# Recognition of CzrA by a designed nanobody

The target is the putative HTH-type transcriptional repressor CzrA from Lactobacillales.

Target sequence: MYDEQVIEELAQFFKAVADASRLKLLLYLMKQEANVNELAEATGLTLSGVSQQLKLLKLMKLVKSSKQGKYVYYSLDDHHVKHIINDSLIHLSEGGSE

Starting nanobody, numbered sequentially along the chain: EVQLVESGGGLVQPGGSLTLSCAASGSTSNIAVMAWYRQAPGKKRELVAGIFSDGFQRYMDSVKGRFTISRDNAKNSVYLQMNSLRAEDTAVYYCAAEIAAEDESDYDPDYWGQGTLVTVSS

The two are predicted to dock like this:
């Protein structure tokens, strides 16, 4: 029922989520918004690396940004991104707790 | 400190094709996203297609299946293959580059080309 373009778009969305460095950023942003420096400090990644990953996440509509003076703050793009990650974590934990 | 030079615009009939090119020069090592935007008269500038350095890409809905973005990282160039052109595609097309931050106290800089006009008319 879904055309090929929707399937490809969805595949890129999941590929963008399926990376440990990007998941560290997304998990932090589920709790609070942050600028590049705060994310680099929290994740141990370089400033340049965090900035690059955030630009990918923004392109793929996983995060959004807001300029506040000289700083750009990032947050999850919408409620659905948070649900997808939370449901995935719940799924992973259910296999071991019967 | 990044310069973007666009080419390939012109007049084309509906159903025709064009290839836009954009070459980046200067301090290009930190370019994370290269993209094409367009602006028709009286409308806001809108993202047409974007491509990340490793090939992740996004298209606006109205161009999916007709336009293809590609990137040559060795040449610091981005291309937009436009097929099955329609009158609604008439706009000035801009190349843009997004740079990874070097200093978090500064805003991440974006760079823009001069624009190239695409006119689709019978």

All structures and outcomes described here are computed predictions, plausible but not verified by measurement.

## Trial 1: F56I, Q57T, A101V, Y107P

With F56I, Q57T, A101V and Y107P, predicted binding is essentially unchanged. In CDR2, Ile56 keeps the phenylalanine's packing against target Lys15, Ala16, Leu56 and Met60, but not Gln12. Binder positions 57 and 101 retain their hydrogen bonds, which use the backbone. Pro107 trades packing on target Lys67 for a backbone hydrogen bond to Lys58. The starting design remains the template, the best design so far, on which each trial builds.

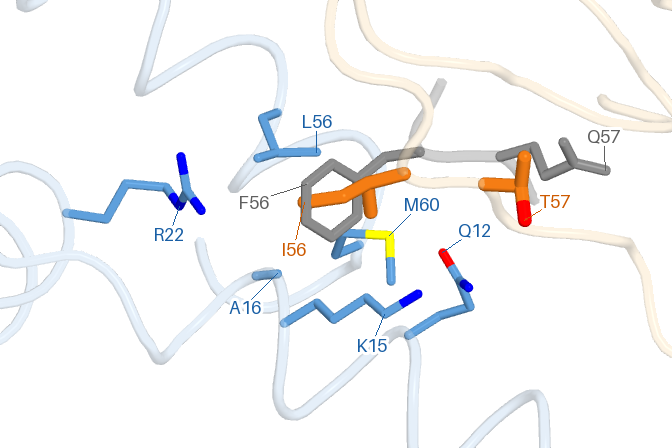
F56I and Q57T near target Gln12, Lys15, Leu56 and Met60, with old side chains gray, new ones orange and target residues blue. Only one of the repeated predictions is pictured each time, with dashes for its possible hydrogen bonds; some don't hold up in repeat predictions, and the text doesn't count them.

## Trial 2: Q57S, S105G, D106I, Y107H

Together, Q57S, S105G, D106I and Y107H are expected to reduce affinity sharply. The nanobody no longer has a reliable position on the target. Losing the packing of its Tyr107 against target Lys67 may contribute, as may a more flexible CDR3 with Gly105.

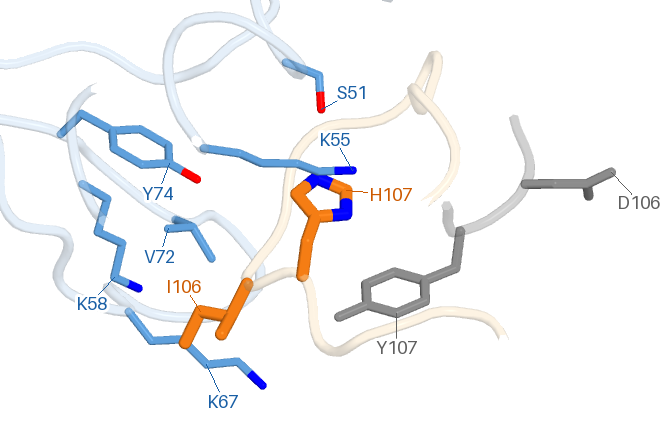
D106I and Y107H near target Lys55, Lys58 and Lys67, with the template superimposed on the new pose.

## Trial 3: A100W

A100W is predicted to be very harmful. Binder Ala100 rests against Gln52 on a target helix, and with tryptophan no convincing complex forms. A site that suits a methyl group probably lacks room for an indole.

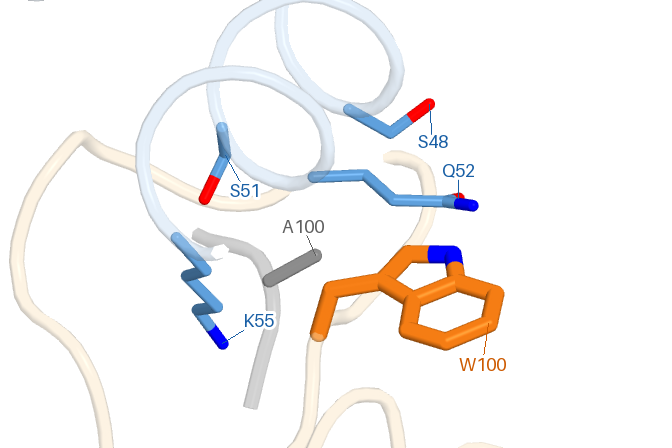
A100W beside target Ser48, Ser51, Gln52 and Lys55.

## Trial 4: F56L, E104F

F56L with E104F reduces predicted binding. The leucine keeps most of the phenylalanine's neighbors but misses target Met60. Binder Phe104 gives up the glutamate's hydrogen bond to target Asn37 and finds no lasting partner. Either loss could be responsible.

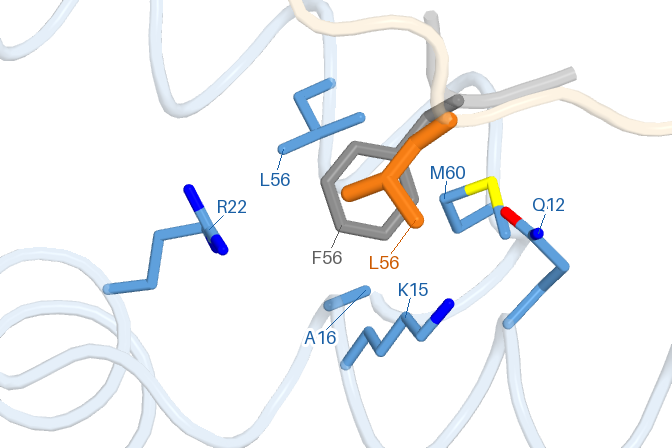
F56L among target Gln12, Lys15, Ala16, Leu56 and Met60.

## Trial 5: F56I

F56I alone improves predicted binding. The isoleucine lies against target Lys15, Ala16, Leu56 and Met60. It leaves target Gln12, but binder Gln57 now packs there, and binder Arg58 reaches target Met60. A compact hydrophobic side chain may let the loop settle more closely, apparently outweighing the approach of binder Asp61 to the similarly charged target Glu9. The other mutations in trial 1 seem to have masked this benefit. F56I enters the template.

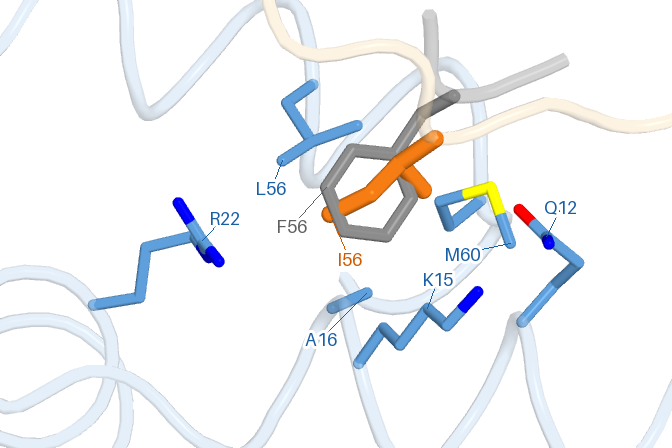
F56I among target Lys15, Ala16, Leu56 and Met60.

## Trial 6: F52M, D54S, G55D, R58Y

Combining F52M, D54S, G55D and R58Y greatly reduces predicted binding, leaving the binding mode undefined. In the template, Phe52 lies against target Gln52 and Leu56, while Arg58 hydrogen-bonds to the backbone of target Leu59 and packs along Leu59, Met60 and Lys61. Replacing both may undermine CDR2, although the other two mutations could matter as much.

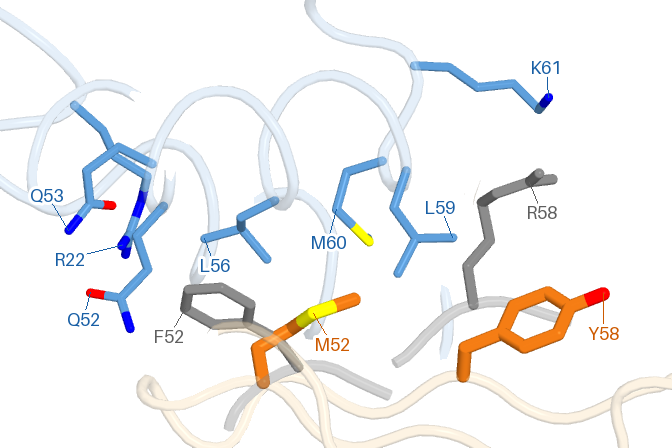
R58Y and F52M near target Gln52, Leu56, Leu59 and Lys61.

## Trial 7: I56T, Y107Q

The pair I56T and Y107Q is expected to reduce affinity severely, and no dependable complex emerges. Threonine is branched like isoleucine, but would bring a hydroxyl to the nonpolar patch of target Ala16, Leu56 and Met60, probably at a cost. Binder Tyr107 only grazes target Lys58 in this template, yet its loss may also count.

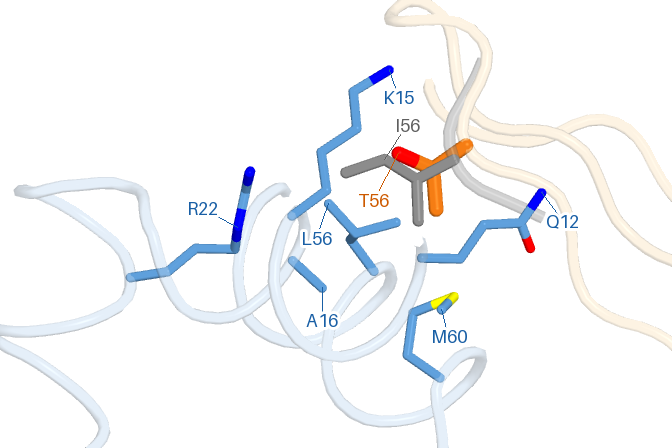
I56T beside target Lys15, Ala16, Leu56 and Met60.

## Trial 8: A32V

A32V is predicted to be strongly harmful. Ala32 in CDR1 touches target Lys55, and with valine the nanobody's placement becomes uncertain. The added bulk may crowd this lysine, which also forms salt bridges with CDR3.

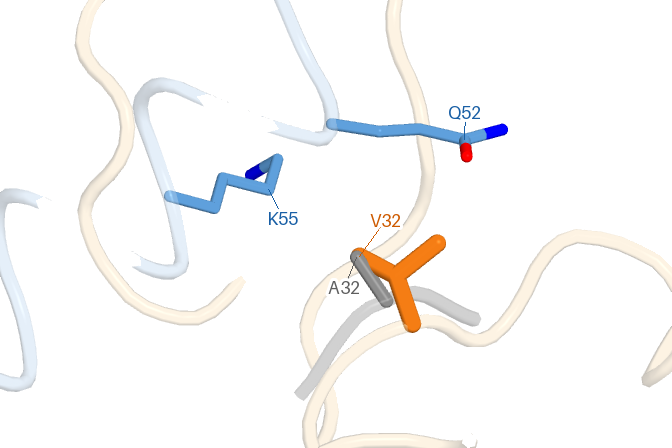
A32V beside target Gln52 and Lys55.

## Trial 9: I99L, E102T

With I99L and E102T, predicted binding is reduced. Both binder positions make only glancing contacts: residue 99 adds target Ser51 to Lys55, and residue 102 keeps target Leu47 but loses Val36. These small shifts do not explain the result.

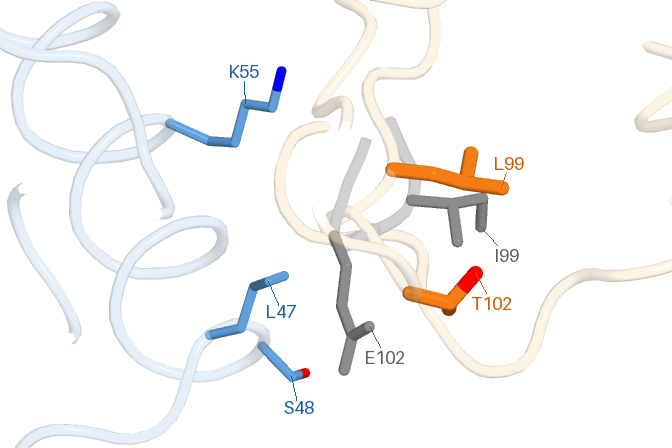
E102T and I99L near target Leu47, Ser48 and Lys55.

## Trial 10: I99E, E102W

At the same positions, I99E and E102W cause a large drop in predicted binding, with no settled arrangement of the two proteins. Since the original residues scarcely meet the target, the new charge or bulk may act by changing the shape of CDR3.

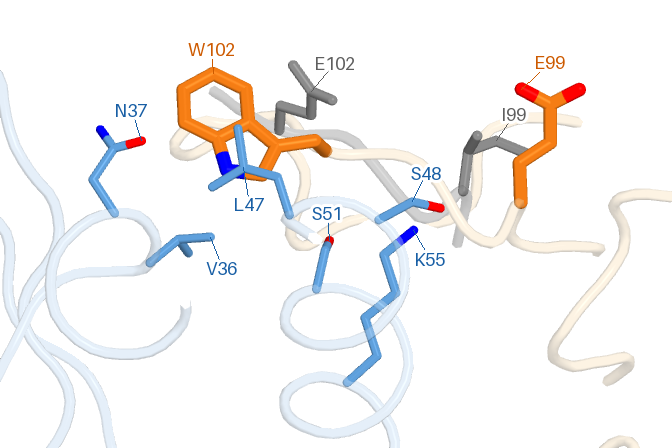
E102W and I99E near target Val36, Leu47, Ser51 and Lys55.

## Trial 11: Y107R

Y107R is expected to reduce affinity greatly. Although binder Tyr107 merely brushes target Lys58, the mutant has no credible docking position. Arginine may be repelled by this surface, where target Lys55, Lys58 and Lys67 already concentrate positive charge. Loss of the ring is a less complete explanation, because proline is tolerated in trial 1.

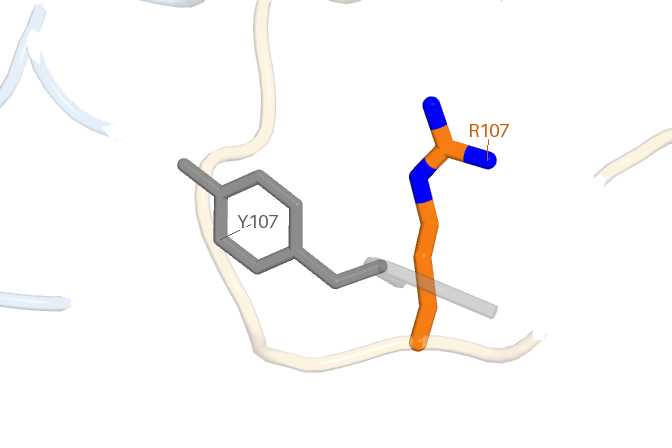
Y107R, with the template superimposed on the new pose.

## Trial 12: D54E, Q57E, E102I, E104F

As a group, D54E, Q57E, E102I and E104F are predicted to be very harmful, and the interface becomes unreliable. In the template, Glu104 forms a salt bridge with target Lys55, which phenylalanine cannot do, and Gln57 lies against target Gln12. Disturbing either is a plausible cause, but no mutation can be singled out.

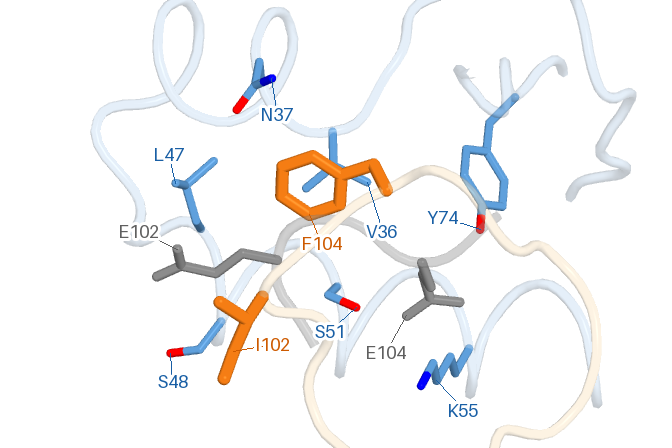
E104F and E102I near target Val36, Asn37, Leu47 and Lys55.

## Trial 13: E98D, S105F

E98D with S105F is expected to reduce affinity. Binder Asp98 keeps the salt bridge to target Lys55, and binder Asp110 adds another. Phe105 gains packing against target Lys70 and Tyr71, and Tyr107 against target Lys67. These apparently favorable contacts do not account for the decline, though the shorter aspartate might strain the loop.

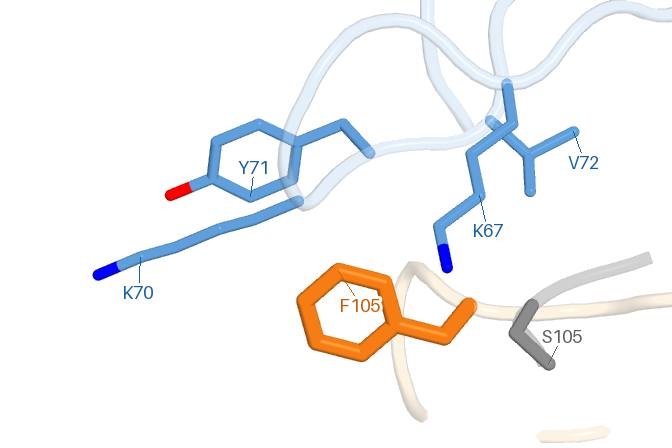
S105F beside target Lys67, Lys70, Tyr71 and Val72.

## Trial 14: Q57V, E104R

Q57V and E104R reduce predicted binding drastically, yielding no trustworthy complex. The charge reversal at binder position 104 probably turns attraction to target Lys55 into repulsion. Valine could in principle keep the backbone hydrogen bond to target Gln12, but may pack differently there.

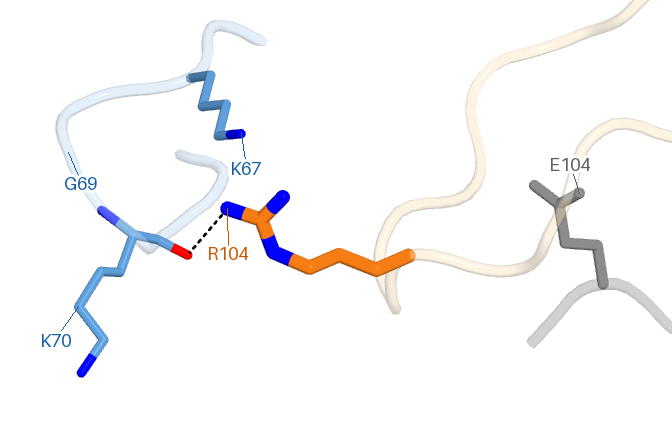
E104R near target Lys67, Gly69 and Lys70, with the template superimposed on the new pose.

## Trial 15: D54T

D54T is predicted to be highly harmful. Binder Asp54 has no persistent target partner, so direct contacts do not explain why the binding mode becomes uncertain. Its negative charge may complement nearby target Arg22, or a branched threonine may distort the CDR2 turn.

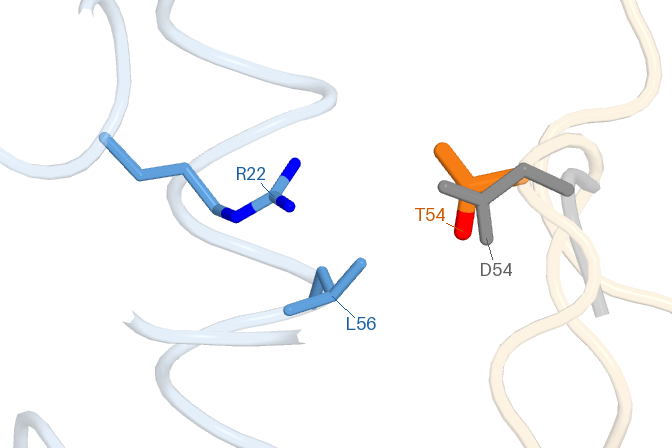
D54T near target Arg22 and Leu56.

## Trial 16: G50V

With G50V, predicted binding is much reduced. Binder Gly50 is just within reach of target Leu59, and the valine variant cannot be placed reliably. There may be no space for a side chain here.

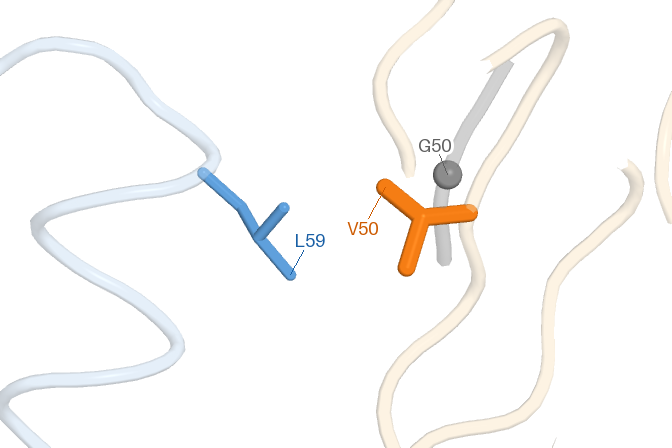
G50V beside target Leu59.

## Trial 17: F52H, S105Y

F52H with S105Y is expected to enhance affinity. Binder His52 keeps a ring against target Leu56 and adds hydrogen bonds to the side chain and backbone of target Gln52, which a phenyl ring cannot offer. Where serine only skimmed target Val72, Tyr105 packs against target Lys70 and Tyr71.

Elsewhere, binder Asp54 gains a salt bridge to target Arg22, and binder Asp106 engages target Ser51 and Lys55. Either mutation may supply the benefit, and both join the template.

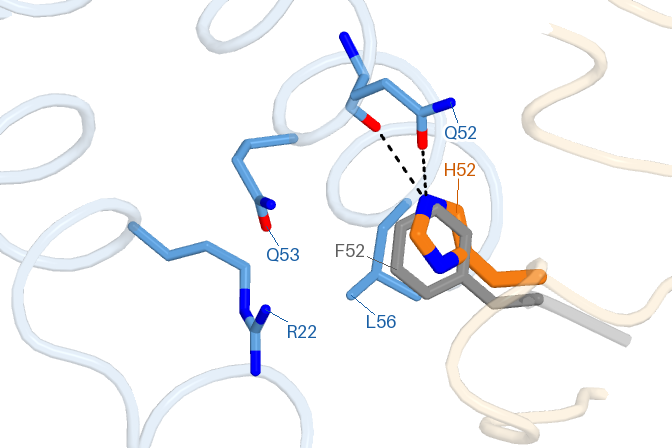
F52H among target Arg22, Gln52, Gln53 and Leu56.

## Trial 18: D54E, E104P, D106G, D108E

Combining D54E, E104P, D106G and D108E improves predicted binding. The longer Glu54 keeps the salt bridge to target Arg22 while hydrogen-bonding to target Gln53 and touching Leu56. Binder His52 exchanges its hydrogen bond to the side chain of target Gln52 for packing.

In CDR3, Pro104 replaces the glutamate's contacts with target Asn37 and Tyr71 by a backbone hydrogen bond to Asn37. Gly106 surrenders the aspartate's bonds to target Ser51, Lys55 and Tyr74, but Glu108 takes over the first two, leaving the salt bridge that Asp108 made with target Lys58. Binder Tyr105 also pairs backbone to backbone with target Val72. Proline and glycine may reshape the loop to allow this handover, although their separate effects are unknown. All four mutations pass into the template.

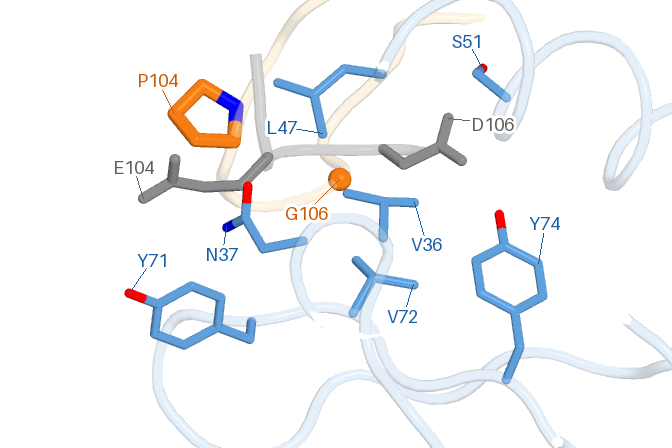
D106G and E104P near target Val36, Asn37, Ser51 and Tyr71.

## Trial 19: H52F, Q57T, P104D, Y105R

H52F, Q57T, P104D and Y105R together are predicted to be severely harmful, and no well-defined complex remains. Phenylalanine cannot keep the histidine's hydrogen bond to target Gln52, removing proline may loosen CDR3, and Arg105 would bring positive charge beside target Lys70. Any of these could contribute, and the template stays as it is.

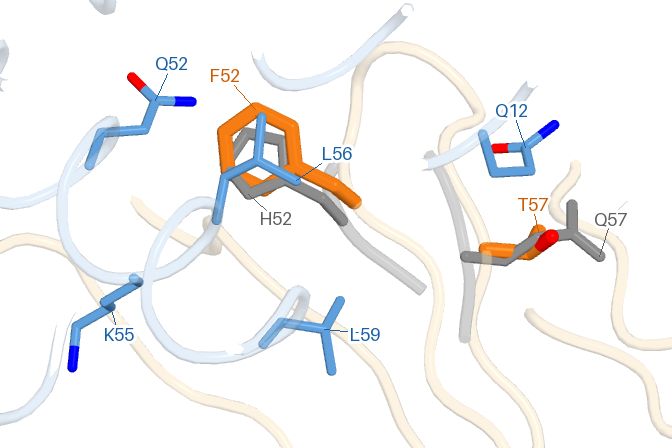
H52F and Q57T near target Gln12, Gln52 and Leu56.

## What CzrA wants from a binder

The best design is that of trial 18, whose predicted binding is greatly improved over the start. It carries F52H, D54E, F56I, E104P, S105Y, D106G and D108E.

Final sequence: EVQLVESGGGLVQPGGSLTLSCAASGSTSNIAVMAWYRQAPGKKRELVAGIHSEGIQRYMDSVKGRFTISRDNAKNSVYLQMNSLRAEDTAVYYCAAEIAAEDPYGYEPDYWGQGTLVTVSS

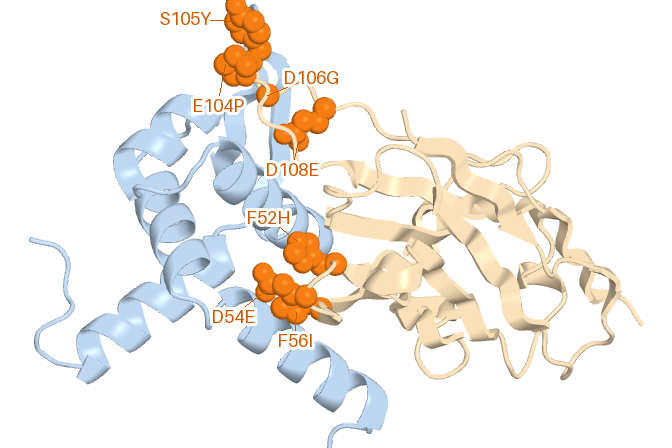
The final complex, with the target pale blue, the binder pale orange and side chains that differ from the start as orange spheres.

In CDR2, the predictions favor a compact hydrophobic residue at position 56, against target Ala16, Leu56 and Met60. Isoleucine here is the only gain traced to a single mutation. Around it they favor a hydrogen-bonding ring at 52 for target Gln52, an acid at 54 for target Arg22, and retention of Arg58 along target Leu59 to Lys61.

In CDR3, they favor glutamates at 98 and 108 around target Lys55, with Glu108 forming the salt bridge. Tyrosines at 105 and 107 cover the target's strand and loop region from Lys67 to Val72, in combination with Pro104 and Gly106.

The predictions argue against enlarging binder Ala32, Gly50 or Ala100, against threonine at 54, and against arginine where CDR3 faces the target's lysines. Even positions with little visible contact deserve care, since changing one can cost the whole modelled interface.